Designing a minibinder against an Acetobacteraceae epimerase/dehydratase protein

The target is an NAD-dependent epimerase/dehydratase domain-containing protein from Acetobacteraceae, possibly just one domain of it. Its site comprises an exposed strand near the N-terminus, a neighboring helix and nearby loops.

Target sequence: MPDDRYRIRASVMRLPQVHDRAKQGLITPLIETFRQNGTCAYVGDGSNLWPAAHVLDVARLYRLAIEKGATGAAWHAVAEEGVAMRDIVETLGRRLDLPVRPITPDEAAAFFGRLAMFAGFDMRASSALTRQALGWEAVGPGLITDLEQLEVGD

Starting binder, 83 residues: MRPKAAILLRRGDRADVLIFRRDEDDGRVYVVVIDGPPDEQREILRRAGIPAVVVRDEDELDAVFAEILEALARGEVPPPNLD

Predicted structure:
């Protein structure tokens, strides 16, 4: 877009695992993988961290971002800066009634397929700038709370 | 309240959402660009109450952007066409 005519100021917003009780970003396809394999797994000790935000908190952030403007910054739509993968997977094991085990990084490709590039990855992100610049406060439930109440369907 | 609008540019299994306003004081356009899955982004826009125009081709983007900015300058909200 030519910005000289409109004098555009742009910023970028980055999404975490956006969740409610039905869908949770990359975790939703992980659930399918766990069901297909009959086992939940995390890589290594599962200390890698995934950021998260409830969908309604993210929706409020979209409205704040459009109302307050932004200059050249990356905003992270993150309520929880990092939820441990082991906690995510153990919660899913209980909710889905599936066993949970650690796997090695060498086993991850066979277990997760295309999701292997995420399953053991530390994706921690900070929302300090987002909160400071936009006055955003996250008030929704955390990721684990939504996973404990996961709507499994069927 | 100021009218707000969004463009959702679909690129297969990804989308760029541009959410924006025109500043009444200095005429600048403030844009937030978000990359993510299109169905997830559509749901976030719906819950935010932000009307959006879906664009599938970057060649169309400049014309759609200009049309939306003209509508917002008139105090109008562009009709959504989310699929």
């Amino acid at each position: 877009m030519p910005d000289d005519r409109y004098r555009i100021r742009a910023s970028v917003m980055r999404l975490p695992q956006v969740h409610d009780r039905a869908k949770q970003g990359l975790i939703t396809p992980l659930i399918e993988t766990f069901r297909q394999n009959g086992t939940c797994a995390y890589v290594g000790d599962g200390s890698n961290l995934w950021p998260a935000a409830h969908v309604l908190d993210v929706a409020r952030l979209y409205r704040l971002a459009i109302e307050k403007g932004a200059t050249g910054a990356a905003w992270h739509a993150v309520a929880e800066e990092g939820v441990a993968m082991r906690d995510i997977v153990e919660t899913l094991g209980r909710r889905l009634d599936l066993p949970v085990r650690p796997i090695t990084p060498d086993e991850a490709a066979a277990f997760f397929g295309r999701l292997a590039m995420f399953a053991g990855f530390d994706m921690r992100a900070s929302s300090a700038l987002t909160r400071q610049a936009l006055g955003w406060e996250a008030v929704g439930p955390g990721l684990i709370t939504d996973l404990e109440q996961l709507e499994v369907g069927d | 309240m100021r009218p707000k609008a969004a463009i959702l540019l679909r690129r297969g299994d990804r989308a760029d959402v541009l959410i924006f306003r025109r500043d009444e004081d200095d005429g600048r356009v403030y844009v937030v660009v978000i990359d993510g899955p299109p169905d997830e982004q559509r749901e976030i826009l719906r819950r935010a109450g932000i009307p959006a125009v879906v664009v599938r081709d970057e060649d169309e983007l400049d014309a759609v952007f200009a049309e939306i900015l003209e509508a917002l300058a008139r105090g109008e909200v562009p009709p959504p066409n989310l699929d």

The binder's third strand pairs with the target strand around Arg9 to Met13, while its first helix lies against the target helix bearing Ala59 and Tyr62. All structures and changes in binding described here come from computation, not measurement. Every substitution is in the binder, and each mutant is compared with the parent, the best design up to that point.

Problem 1. Val31 makes backbone hydrogen bonds with target Arg9 and Ser11, and Ile50 rests on target Tyr62. What follows from Val31Met with Ile50Val?

Solution. Predicted affinity falls sharply, and the binder docks differently. Met31 keeps only the Ser11 bond and reaches Tyr62, while Val50 has no stable partner. Losing a β-branched residue may loosen the strand pairing.

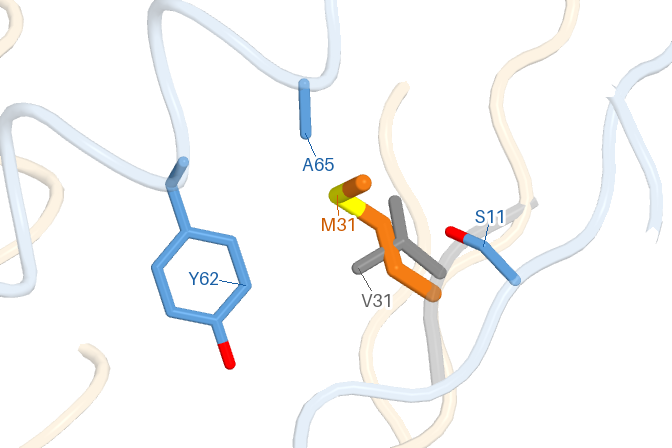
Val31Met with target Ser11, Tyr62 and Ala65; in close-ups the old side chain is gray, the new one orange and target residues blue. Throughout, dashed lines are the polar contacts of just the one model drawn; only those that persist from model to model count as bonds in the text.

Problem 2. Ala48 sits on target Ala59 and hydrogen-bonds through backbone to Arg63; Phe65, in the second helix, touches target Ile8. How does Ala48Thr with Phe65Ile fare?

Solution. The modelled interaction gets much weaker. In a different pose, Thr48 loses contact and Ile65 lands on target Ala59 and Tyr62. A branched threonine may fit poorly where the helices meet.

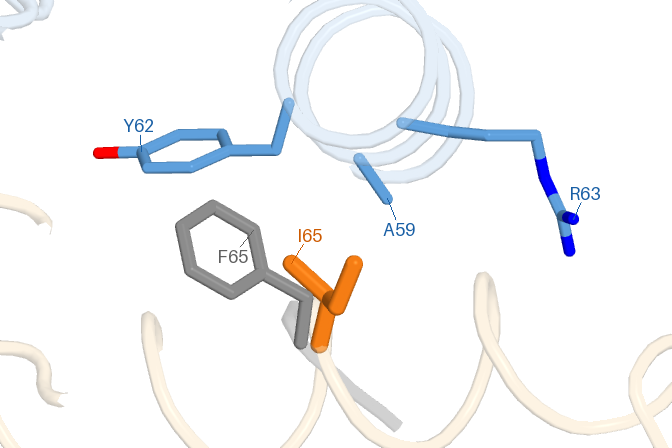
Phe65Ile with target Ala59, Tyr62 and Arg63.

Problem 3. Val33 pairs its backbone with target Ser11 and Met13, and Ala48 meets the target helix. What do Val33Arg and Ala48Pro do?

Solution. The pair is computed to be highly unfavorable, and the binder reorients. Arg33 loses the Met13 bond and leans on target Tyr62; Pro48 has no lasting contact. Proline lacks an amide hydrogen and may distort the helix.

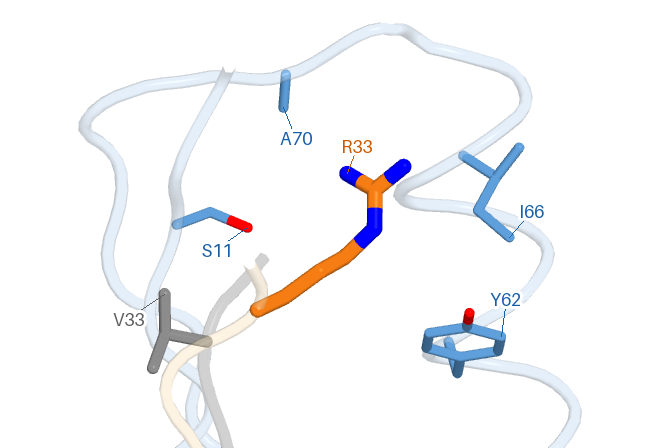
Val33Arg with target Ser11, Tyr62, Ile66 and Ala70.

Problem 4. Val29 forms backbone bonds with target Tyr6 and Arg9 and lies against Tyr6; Ile50 touches target Tyr62. What about Val29Asn with Ile50Asp?

Solution. This is predicted to be severely damaging, and no reliable complex emerges. Both substitutions put polar groups where hydrocarbon met an aromatic ring, probably making burial costly.

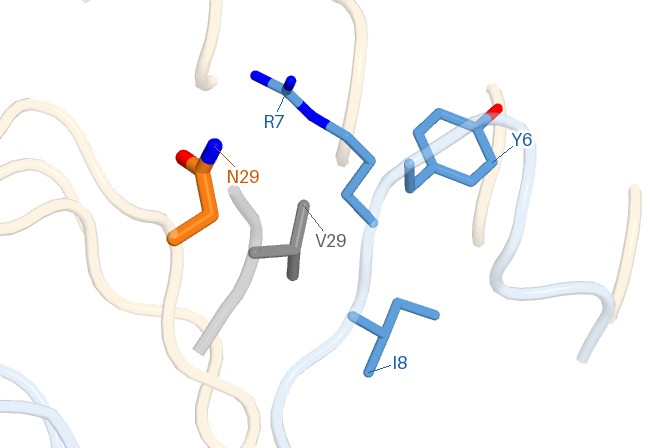
Val29Asn on the parent's pose, with target Tyr6, Arg7 and Ile8.

Problem 5. Just before the pairing strand, Asp26 has a backbone hydrogen bond with target Arg7, and Gly27 grazes target Tyr6 and Arg7. How do Asp26Asn and Gly27Ala affect binding?

Solution. Predicted affinity drops steeply, leaving no dependable pose. The turn may need glycine's backbone freedom, or the negative charge may suit the arginines nearby on the target.

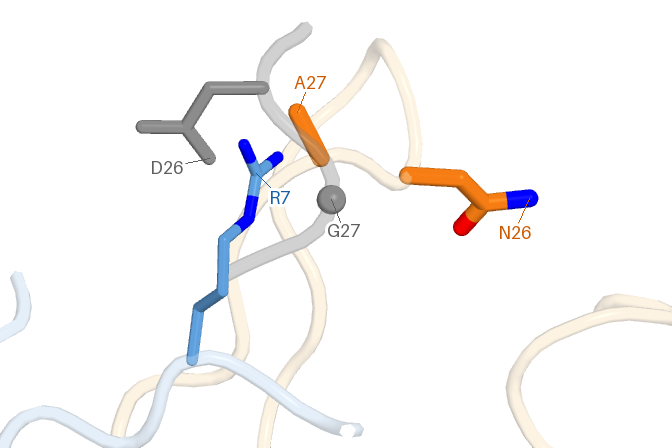
Asp26Asn and Gly27Ala on the parent's pose, with target Arg7.

Problem 6. In the second strand, Phe20 only brushes target Ile66, and Arg22 only brushes target Tyr6. What is the effect of Phe20Leu with Arg22Phe?

Solution. The modelled interaction gets much stronger, and both substitutions pass into the new parent. Leu20 still only brushes Ile66, and Phe22 has no regular partner. Binder Arg21 stops packing on target Glu67, and binder Val29 loses its bond to Tyr6. These contacts do not explain the gain; better packing within the binder is one possibility.

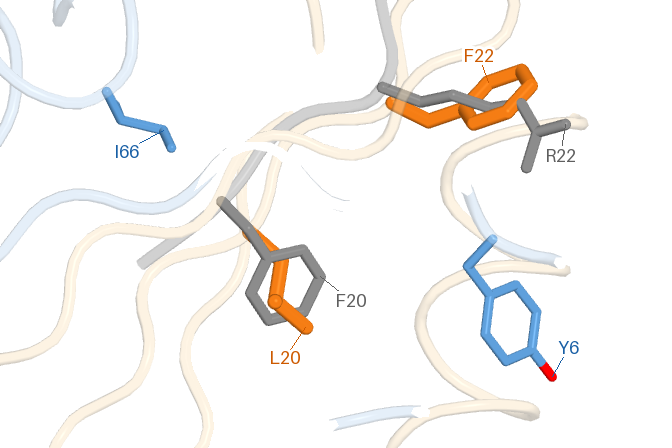
Phe20Leu and Arg22Phe with target Tyr6 and Ile66.

Problem 7. Arg21 lies on target Ile66 and hydrogen-bonds to its backbone, while Asp35 skims target Met13 and Leu15. What happens with Arg21Ala and Asp35Glu?

Solution. The mutant is computed to be strongly unfavorable. Ala21 hardly reaches Ile66, and Glu35 stays marginal. The likely cost is the lost arginine bond to a carbonyl at the end of the target helix.

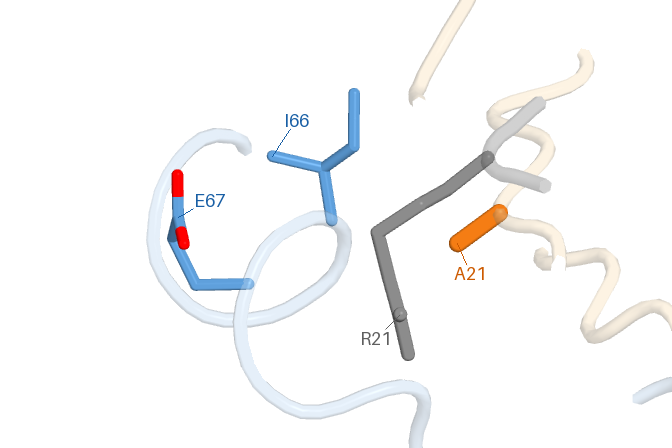
Arg21Ala with target Ile66 and Glu67.

Problem 8. In this parent, Arg47 rests on target Leu56, and Ala48 on target Ala59 and Arg63. How does Arg47Phe with Ala48His compare?

Solution. Predicted affinity falls a long way. The pose shifts, neither new ring holds a contact, and binder Lys4 loses its salt bridge to target Glu67. Histidine plausibly wedges the helices apart.

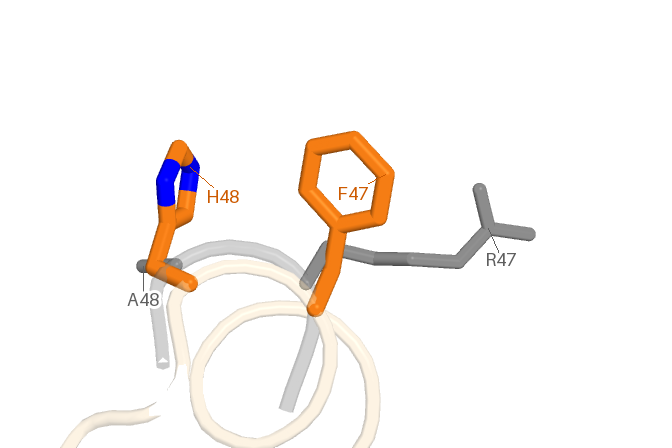
Arg47Phe and Ala48His, with no target residue near enough to draw.

Problem 9. Ile50 now just grazes target Tyr62 and Arg63, while Phe65 nestles among target Pro2, Tyr6 and Ile8. What do Ile50Glu and Phe65Tyr bring?

Solution. They are predicted to be very damaging, with no trustworthy docking. Burying either the carboxylate or the added hydroxyl could be responsible.

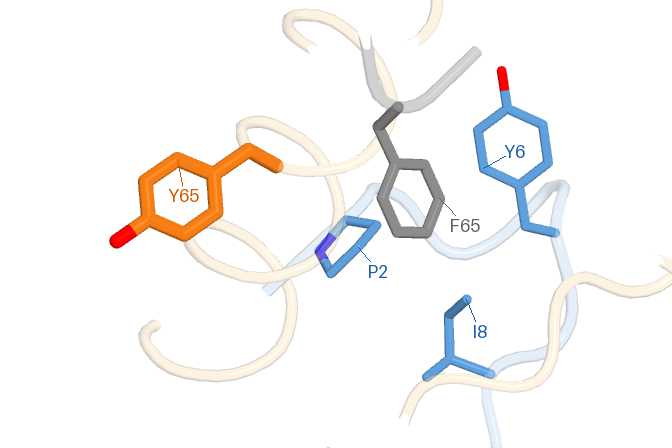
Phe65Tyr on the parent's pose, with target Pro2, Tyr6 and Ile8.

Problem 10. Arg47 and Ala48 face target Leu56, Ala59 and Arg63. What is expected of Arg47Gln with Ala48Leu?

Solution. The modelled interaction gets far weaker, and the placement is uncertain. Leucine is hydrophobic but probably too large for the space alanine fills, although glutamine may contribute.

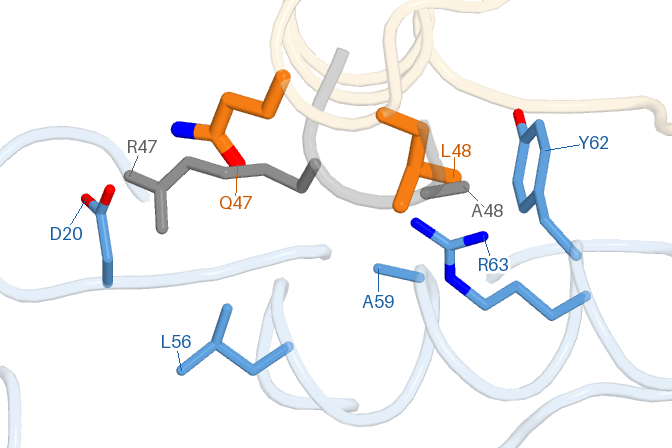
Arg47Gln and Ala48Leu with target Asp20, Leu56, Ala59, Tyr62 and Arg63.

Problem 11. Lys4 forms a salt bridge with target Glu67 and touches Ile66, with Arg63 close by; Ile44 packs against target Val58, Ala59 and Tyr62. How do Lys4Tyr and Ile44Arg perform?

Solution. Predicted affinity plunges, and no convincing pose remains. The mutant gives up an ion pair and aims a charge at a hydrophobic patch, and either could explain the loss.

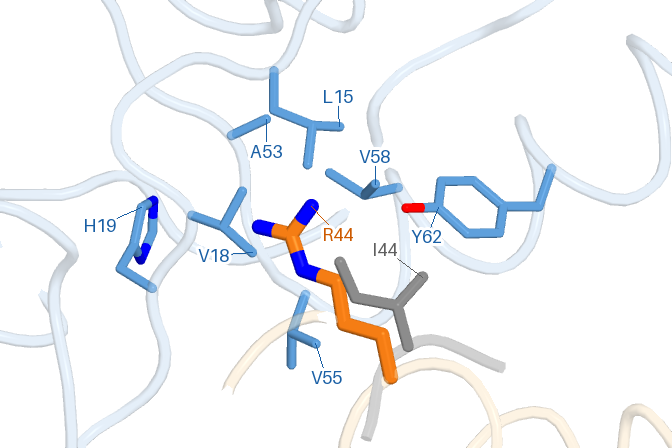
Ile44Arg on the parent's pose, with target Leu15, Val18, Val58 and Tyr62.

Problem 12. Ile19 covers target Tyr62 and Ile66, and Arg21 bonds to the Ile66 backbone. What results from Ile19Glu with Arg21Ala?

Solution. The combination is computed to be very unfavorable and cannot be docked reliably. A carboxylate on this nonpolar surface probably compounds the loss of the arginine.

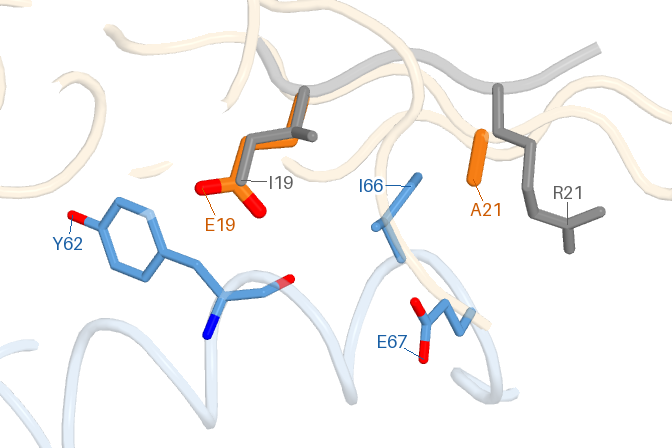
Ile19Glu and Arg21Ala on the parent's pose, with target Tyr62, Ile66 and Glu67.

Problem 13. Met1 has no consistent contact, whereas Ile44 sits on target Val58, Ala59 and Tyr62. What do Met1Lys and Ile44Ser change?

Solution. The modelled interaction weakens greatly, without a credible pose. Serine is the likelier cause, since it is too short and polar to fill isoleucine's place.

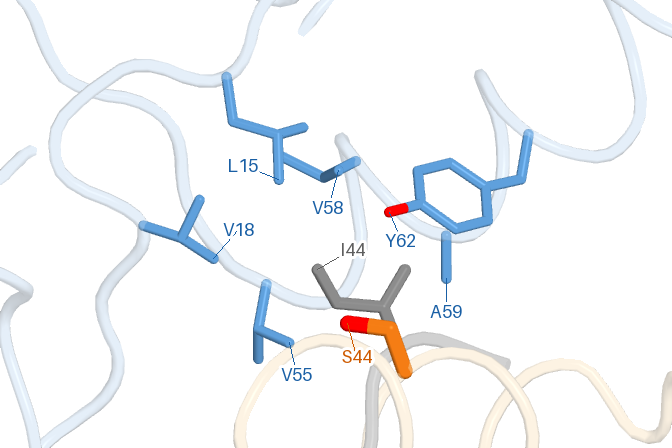
Ile44Ser on the parent's pose, with target Val18, Val58, Ala59 and Tyr62.

Problem 14. Val32 contacts target Met13, Ala65 and Ile66, and Glu40 lies on target Val18. How does Val32Ala with Glu40Val turn out?

Solution. It is predicted to be heavily damaging. The binder docks another way, with Ala32 skimming target residues 8 to 10 and Val40 on target Met1, Arg5 and Tyr6. Alanine may leave a gap between the target's strand and helix.

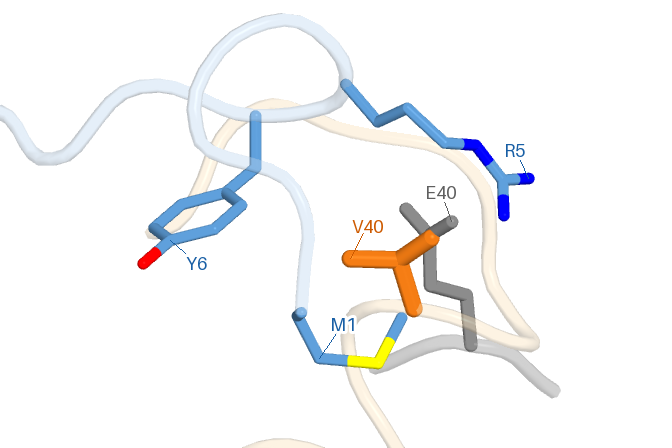
Glu40Val with target Met1, Arg5 and Tyr6.

Problem 15. Gln41 hydrogen-bonds to target Tyr62, and Phe65 meets target Pro2, Tyr6 and Ile8. What of Gln41Leu with Phe65Tyr?

Solution. Predicted affinity falls markedly, and no pose is dependable. Leucine's side chain cannot make the hydrogen bond. Tyr65 is also suspect, having now appeared in two poor mutants, though never alone.

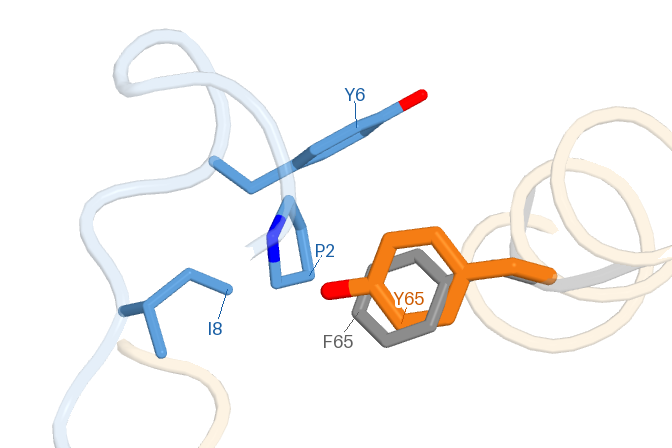
Phe65Tyr on the parent's pose, with target Pro2, Tyr6 and Ile8.

Problem 16. Phe22 holds no target contact, and Arg47 rests on target Leu56. What follows from Phe22Arg, which restores the starting residue, together with Arg47Ala?

Solution. The pair is predicted to be advantageous, and this mutant becomes the parent. Arg22 makes no stable contact, Ala47 lightly touches target Leu56, Ala59 and Arg63, and binder Glu43 now sits near the like-charged target Asp20. The contacts offer no clear reason for the gain. Phe22 is evidently dispensable here, which suggests that Leu20 drove the earlier improvement.

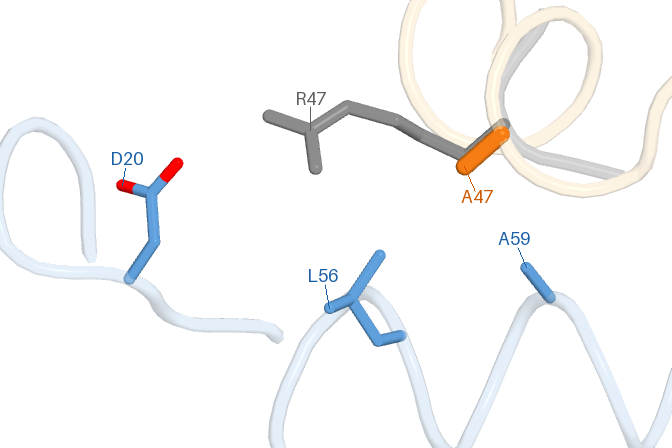
Arg47Ala with target Asp20, Leu56 and Ala59.

Problem 17. Glu43 touches target Val55 near Asp20, and Ala47 grazes the target helix. What do Glu43Gln and Ala47Tyr do?

Solution. They are predicted to be tolerated, with affinity about level, so the parent stays. Gln43 keeps Val55 and hydrogen-bonds to Asp20, while Tyr47 lies on target Val55 and Leu56. The added contacts bring no net benefit, perhaps because this edge is exposed to water.

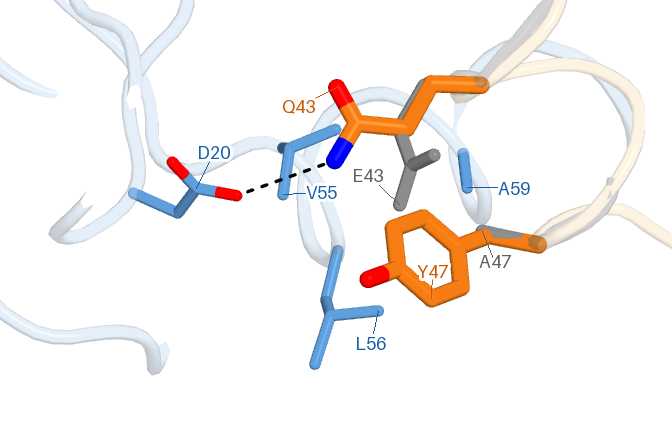
Glu43Gln and Ala47Tyr with target Asp20, Val55, Leu56 and Ala59.

Problem 18. Ile34 packs against target Met13, Leu15 and Tyr62, and Ile44 against target Val18, Val58, Ala59 and Tyr62. How does Ile34Ser with Ile44Ser fare?

Solution. The modelled interaction gets much weaker, and the binder slips. Ser34 touches target Ala10, Ser44 holds nothing, and binder Arg21 and Asp26 each lose a hydrogen bond. Two serines probably hollow out the hydrophobic center.

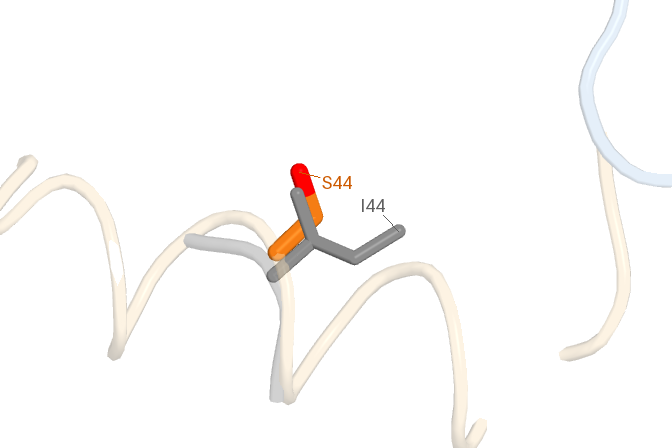
Ile44Ser, with no target residue near enough to draw.

Problem 19. Arg21 bonds to the backbone of target Ile66 and Glu67, and Val32 sits among target Met13, Ala65 and Ile66. What is the effect of Arg21Leu with Val32Lys?

Solution. This is computed to be strongly unfavorable. Leu21 only packs on Ile66, while Lys32 leaves Met13 and bonds to the backbone of target Ala65, Ile66 and Gly69. The pose shifts, adding strand contacts with target Tyr6 and Arg7 but pulling binder Ile19 off Tyr62. The new bonds apparently cannot replace the original fit.

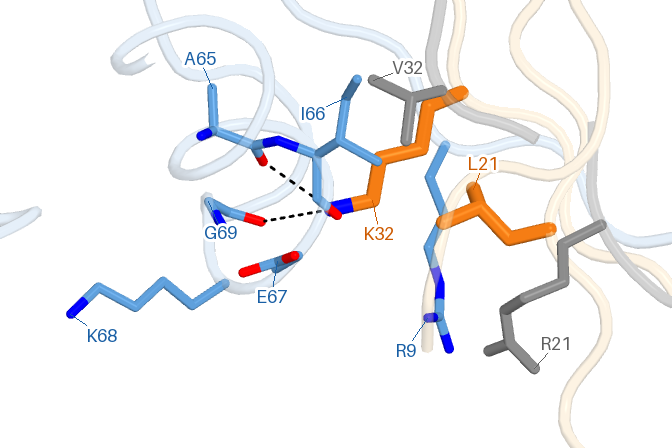
Arg21Leu and Val32Lys with target Arg9, Ala65, Ile66, Glu67 and Gly69.

The best design overall is the mutant from Problem 16, which differs from the start by Phe20Leu and Arg47Ala. Its predicted affinity is far higher, and its interface is modelled with confidence.

Final sequence: MRPKAAILLRRGDRADVLILRRDEDDGRVYVVVIDGPPDEQREILRAAGIPAVVVRDEDELDAVFAEILEALARGEVPPPNLD

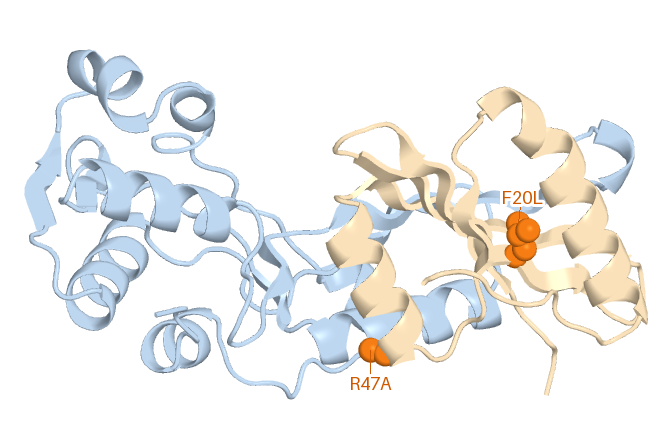
The final complex, with the target pale blue, the binder pale orange and side chains that differ from the start as orange spheres.

Because substitutions came in pairs, what this target wants at any one position is an inference. The predictions favor valines at binder positions 29, 31 and 33, pairing with the target strand from Arg9 to Met13, and an unchanged Asp26–Gly27 turn. They favor branched hydrophobic side chains at binder positions 19, 32, 34 and 44, covering target Met13, Tyr62, Ile66 and their neighbors. Binder position 48 appears to need alanine against target Ala59, and position 65 phenylalanine against target Pro2, Tyr6 and Ile8.

Among polar binder residues, the predictions favor Arg21 bonding to the end of the target helix, Lys4 pairing with target Glu67, and Gln41 bonding to target Tyr62. Leucine looks preferable at binder position 20, while positions 22, 43 and 47 allow some variety. They disfavor charged or small polar residues in the hydrophobic center, extra bulk at position 48, and replacing the isoleucine at position 50.